Researcher: A tryptophan on one strand of the target sits beneath the nanobody's CDR3 loop, with two more tryptophans nearby. The target is a CULT domain-containing protein from Emiliania huxleyi.

Its sequence is: LVCAQCGSPISTAEELCTERVDTFARAVYAYELDVLDEEAWCYSATNPSDTRFDVARFRLPADAARACRLRFEGVPTAEHSWFPPFLWSMACCERCRSHLGWAFHREGASTPEFVGLILTHL

The starting nanobody is: QVQLVETGGGLVQPGGSLKLSCAASGSLFRFFTLGWYRQAPGKQRELVATMTSGGRTNSEDSVKGRFTISRDNAKNTVYLQMNSLKPEDTAVYYCNALLDRGPGLIYWGQGTQVTVSS

Here is the predicted structure of the unmutated complex.
């Protein structure tokens, strides 16, 4: 998968988290979809402005050169998190700064446990 | 978490001008839809002007041509240039920031008084 804006490589099937998360916010709807030729749990979330985001979860690549293609912006916050108890921050393409989704952090963790990437932005 | 602080209000004569500023804390400013609202005593708060993160603006018909919203992402600041002020523009002016690329965070400033009077 690549950034829809600039084509920078972002993720592959290797990073795709296919299993259903245990807990997600009331505003989130979970469903199964074929992503990168794998059946995976995906999540639809609608914000108070009626904007819908369809999200798949990915872990960070083990390879540091690939991991640095996402930029995380903002201090992580629990406020209205779609995947409690995780704190979230903005995840953007490092190359073009396009918004690609959100990083989800455990409290006190130095790196996110997973990122939720917006399927239409890849 | 995000603090918004308005400045630039005051007393001005009809036909005069003011420029309001709203400074935001934090690192997410470039993602916000920014707005100016106003509330006169005994009235509901009403929209004056908005600007999306991409720079698209909208303003209320009664202020079009007189008020201009602008932003400076490097200074984390949104502005409202108010020209040709009328007594009916007298209100407390609030800035507002909305993160519409996520779960929907909304922040409000404390307000700044604008009084248009002879």

Numbering runs sequentially along each chain. What kind of evidence do we have?

Modeller: Every structure and binding outcome here is computed by a prediction model rather than measured. Each design is compared with the baseline, the best design so far.

Researcher: What does R to G at position 101, in CDR3, do?

Modeller: It gives a predicted loss. The binder's R101 packs against and hydrogen-bonds to target H99, while its backbone bonds to target W102. With glycine there is no reliable pose, perhaps because the loop becomes too flexible.

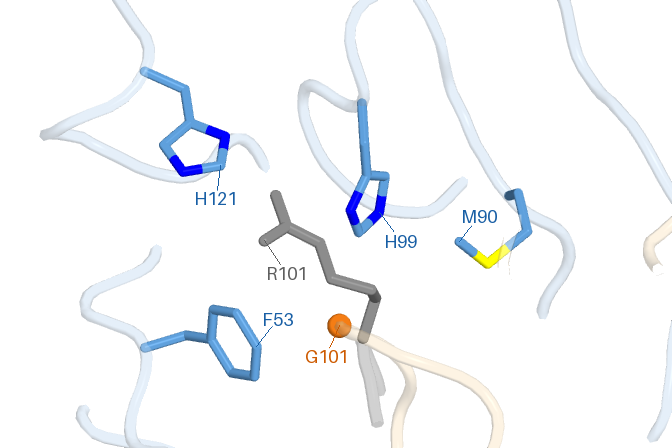
R to G at position 101 near target F53, M90 and H99, with the old side chain gray, the new one orange and target residues blue. In every panel, a dashed line is a polar contact in that particular model; the text counts only contacts that most of the models share.

Researcher: And P to V at position 103?

Modeller: The predicted effect is strongly negative. The binder's P103 nestles among target H80, W82 and W88, and the valine design cannot be placed with confidence. Proline stacks well on aromatic rings and restrains the backbone, and either role may matter.

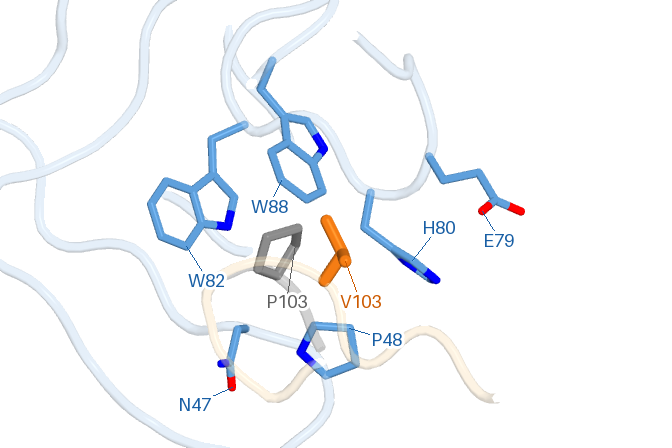
P to V at position 103, with target H80, W82 and W88.

Researcher: How about L to V at position 99?

Modeller: That is a predicted loss. The binder's L99 rests on target W88. The shorter valine may not reach as well, though its pose is too uncertain to tell.

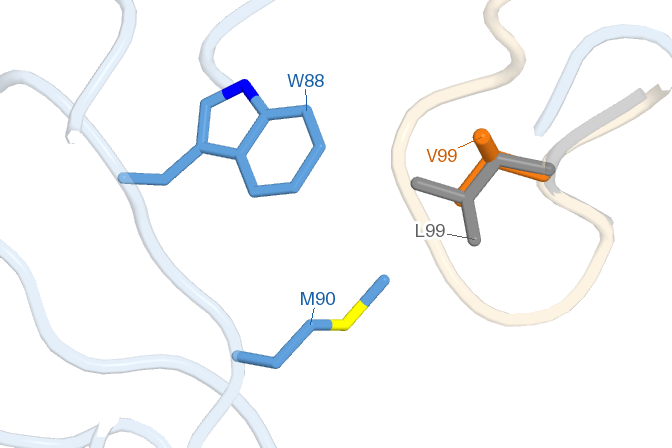
L to V at position 99, with target W88 and M90.

Researcher: What about G to Y at position 102 with L to N at position 105?

Modeller: Together they bring a large predicted loss. In the baseline, the binder's G102 backbone hydrogen-bonds to target N47, and its L105 lies against target E79 and W88. The pair adds bulk and removes a hydrophobic side chain, but no dependable pose emerges, and the effects cannot be separated.

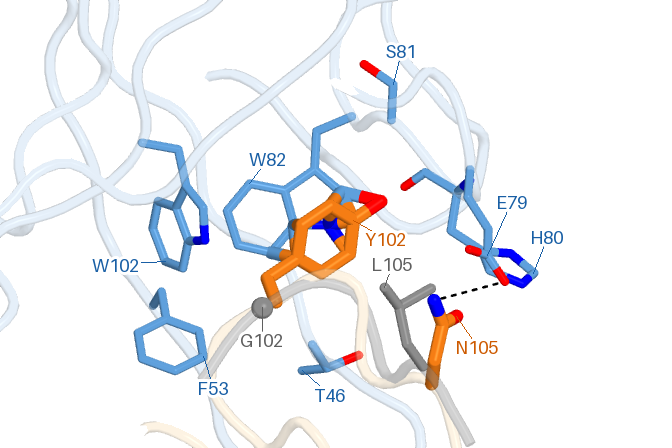
G to Y at position 102 and L to N at position 105, with target F53, E79, H80, W82 and W102.

Researcher: And G to Q at position 102 alone?

Modeller: Again the predicted loss is large, with no trustworthy pose. Bonding to target N47 may require a tight fit or a backbone shape that suits glycine, which would also disfavor tyrosine.

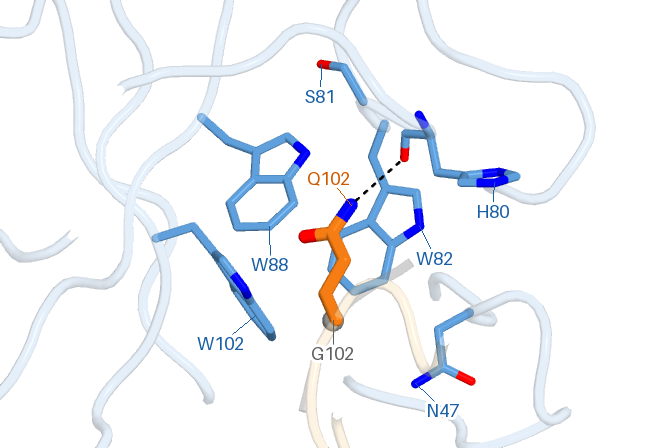
G to Q at position 102, with target N47, H80, W82 and W88.

Researcher: What happens with G to A at position 104?

Modeller: The predicted effect is neutral. The binder's G104 only grazes target N47, P48 and H80. Alanine adds a methyl against P48, apparently too little to matter, so glycine stays.

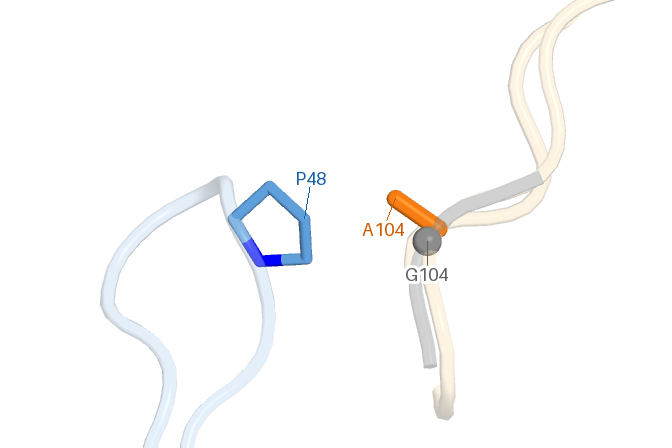
G to A at position 104, with target P48.

Researcher: What of R to Q at position 101?

Modeller: This is a predicted gain, and it becomes the baseline. The binder's Q101 keeps the backbone bond to target W102 but gives up arginine's contacts with target H99, so those seem dispensable. The contacts don't explain the gain. Unlike glycine, glutamine may keep the loop ordered.

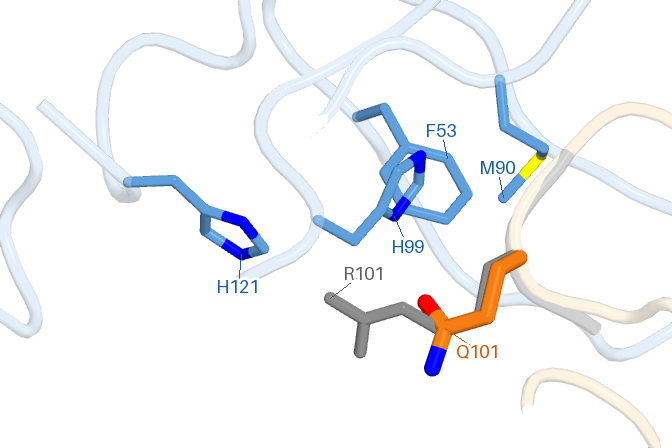
R to Q at position 101, with target F53, M90 and H99.

Researcher: In CDR1, what does R to K at position 30 do?

Modeller: Its predicted effect is negative. The binder's R30 forms a salt bridge with target E73, packs on target R97 and hydrogen-bonds to that residue's backbone. Lysine keeps the salt bridge and the like charge near R97, but loses the packing and the backbone bond. Arginine's broad guanidinium group seems to offer more than charge.

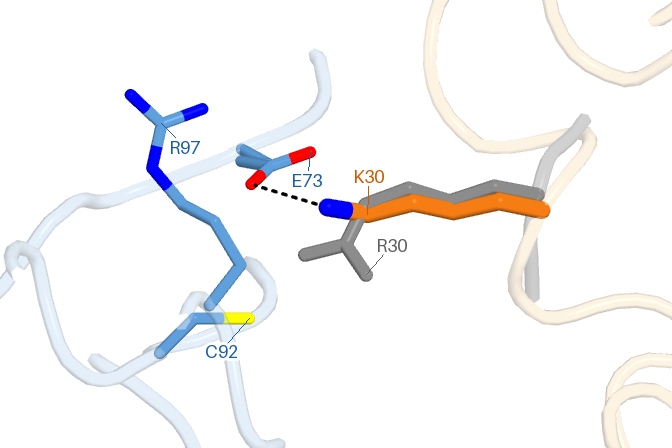
R to K at position 30, with target E73, C92 and R97.

Researcher: And L to I at position 98 with G to L at position 104, both in CDR3?

Modeller: The prediction is essentially unchanged, so neither is kept. Binder position 98 loses a faint touch on target S49, while L104 settles against target P48. As with alanine, that packing brings no evident benefit.

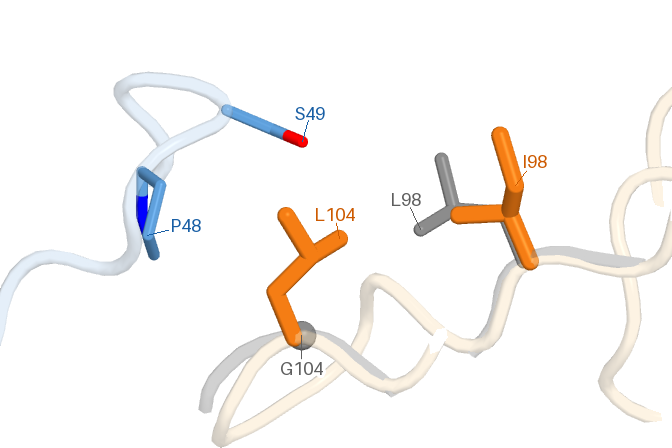
L to I at position 98 and G to L at position 104, with target P48 and S49.

Researcher: How does R to L at position 30 fare with D to N at position 100?

Modeller: The pair gives a large predicted loss, and the pose becomes uncertain. Leucine cannot make the binder's salt bridge to target E73. The binder's D100 bonds to target N47 through its backbone, which asparagine could in principle preserve, but neither mutation is isolated.

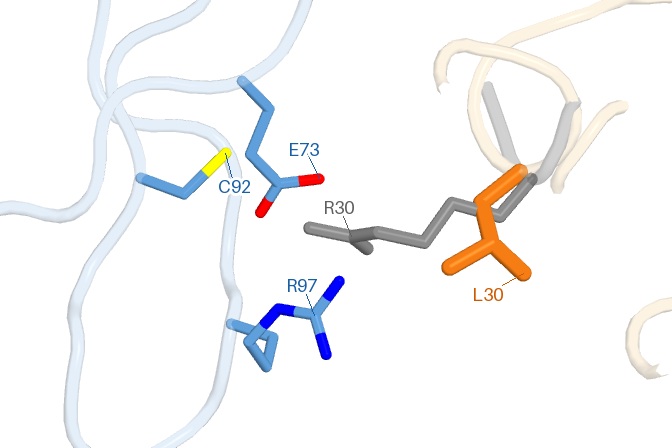
R to L at position 30, laid onto the earlier design's pose, with target E73, C92 and R97.

Researcher: What about F to W at position 31, in CDR1?

Modeller: The predicted effect is positive, and tryptophan joins Q101 in the baseline. The binder's F31 lies on target E73, M90 and C92. W31 keeps those contacts, reaches target H99 and hydrogen-bonds to E73. An indole offers both a wider face and an NH donor, which probably suits this partly hydrophobic, partly acidic patch.

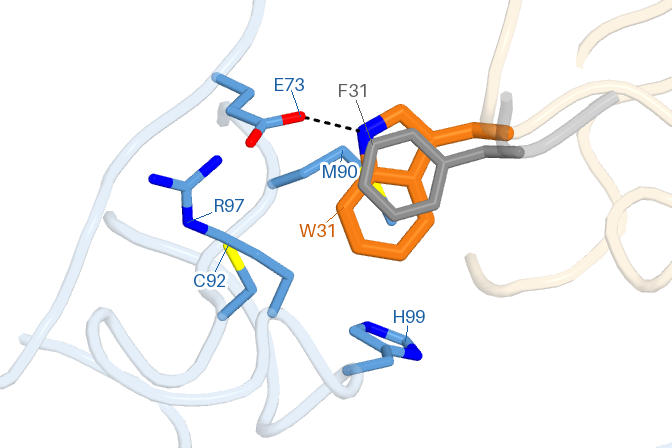
F to W at position 31, with target E73, M90, C92 and H99.

Researcher: And P to L at position 103?

Modeller: A large predicted loss follows. The binder's L103 still meets target H80, W82 and W88 and adds S81 and W102, while binder L99 loses its packing on target M90. Touching more residues does not help. Taken with valine, this suggests that proline's compact, rigid ring is what fits.

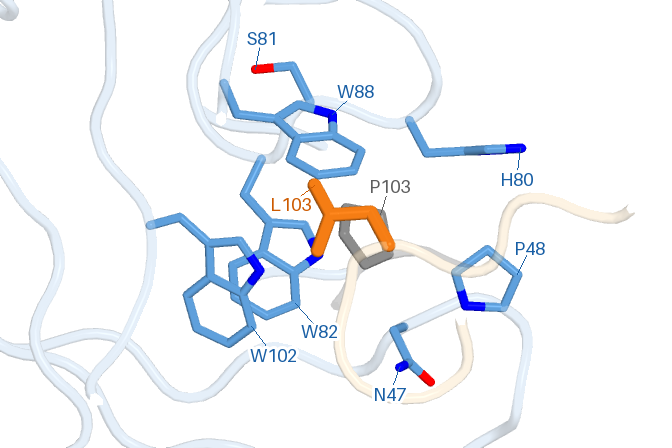
P to L at position 103, with target H80, S81, W82, W88 and W102.

Researcher: What does W to M at position 31 give?

Modeller: A predicted loss, so tryptophan stays. Methionine still covers target M90, C92 and H99, and binder L28 picks up M90, but both the bond and the packing with target E73 disappear. Hydrophobic contact alone seems a poor substitute.

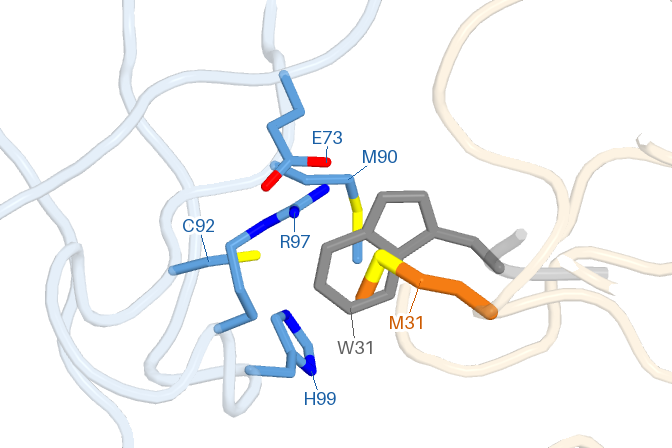
W to M at position 31, with target E73, M90, C92 and H99.

Researcher: How about S to T at position 27, also in CDR1?

Modeller: The predicted effect is negligible, and serine stays. In this baseline the binder's S27 only skims target G74 and V75, and threonine just brushes G74.

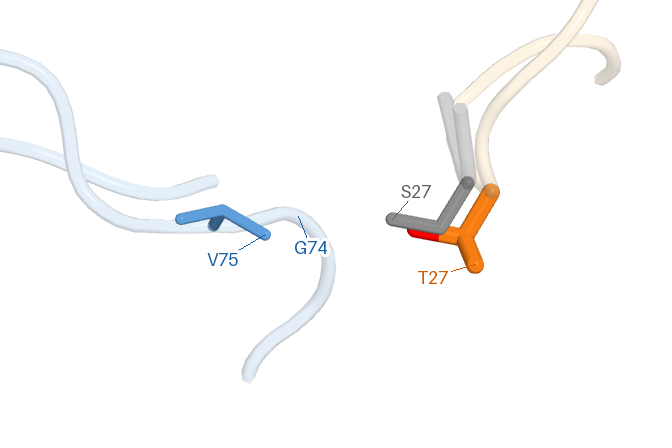
S to T at position 27, with target G74 and V75.

Researcher: And Y to W at position 107, in CDR3?

Modeller: There is no real predicted change, so it is not carried forward. The binder's Y107 hardly reaches target E79, and tryptophan finds no stable partner. Binder Q101 gains packing on target H99, without apparent benefit.

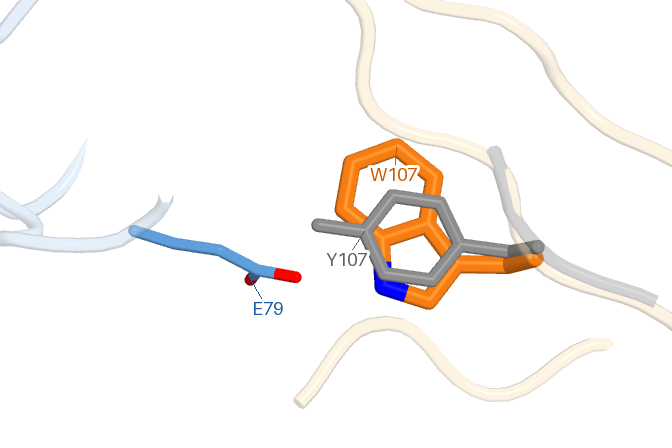
Y to W at position 107, with target E79.

Researcher: What about G to N at position 104 with I to E at position 106?

Modeller: They yield a predicted gain, and both are kept. Where glycine made only glancing contact, the binder's N104 packs on target P48 and hydrogen-bonds to target N47 and S49, which alanine and leucine side chains cannot do. Binder position 106 has no lasting target contact before or after. The new bonds are a plausible cause, but neither mutation can be credited alone.

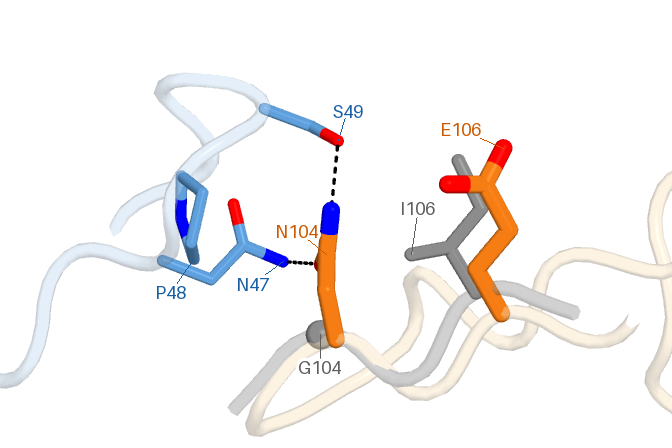
G to N at position 104 and I to E at position 106, with target N47, P48 and S49.

Researcher: Which design is best overall?

Modeller: That one, carrying W31, Q101, N104 and E106. It shows a large predicted gain over the start, with a moderately confident interface.

Its sequence is: QVQLVETGGGLVQPGGSLKLSCAASGSLFRWFTLGWYRQAPGKQRELVATMTSGGRTNSEDSVKGRFTISRDNAKNTVYLQMNSLKPEDTAVYYCNALLDQGPNLEYWGQGTQVTVSS

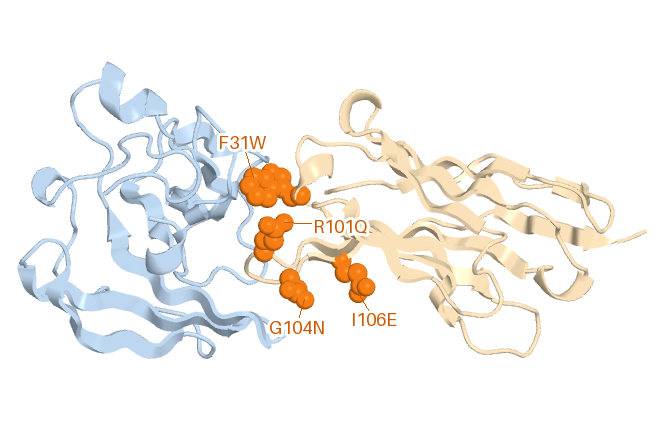
The whole final complex, with the target pale blue, the binder pale orange and side chains that differ from the start as orange spheres.

Researcher: So what does this target want from a binder?

Modeller: The predictions favor two anchors. In CDR1, they favor arginine at 30 to bridge target E73 and the R97 backbone, and tryptophan at 31 to cover target M90, C92 and H99 while bonding to E73.

In CDR3, they favor proline at 103 among target H80, W82 and W88, with leucines at 99 and 105 also on W88, though 105 is never changed alone. Backbone bonds from binder positions 100 to 102 hold target N47 and W102, with glutamine preferred at 101 and glycine at 102. Asparagine at 104, paired with glutamate at 106, suits the polar edge at target N47 and S49.

They disfavor lysine at 30, methionine at 31, a shorter side chain at 99, glycine at 101, bulk at 102 and replacing proline 103. Extra hydrophobic bulk at binder positions 27, 104 and 107 brings no predicted gain.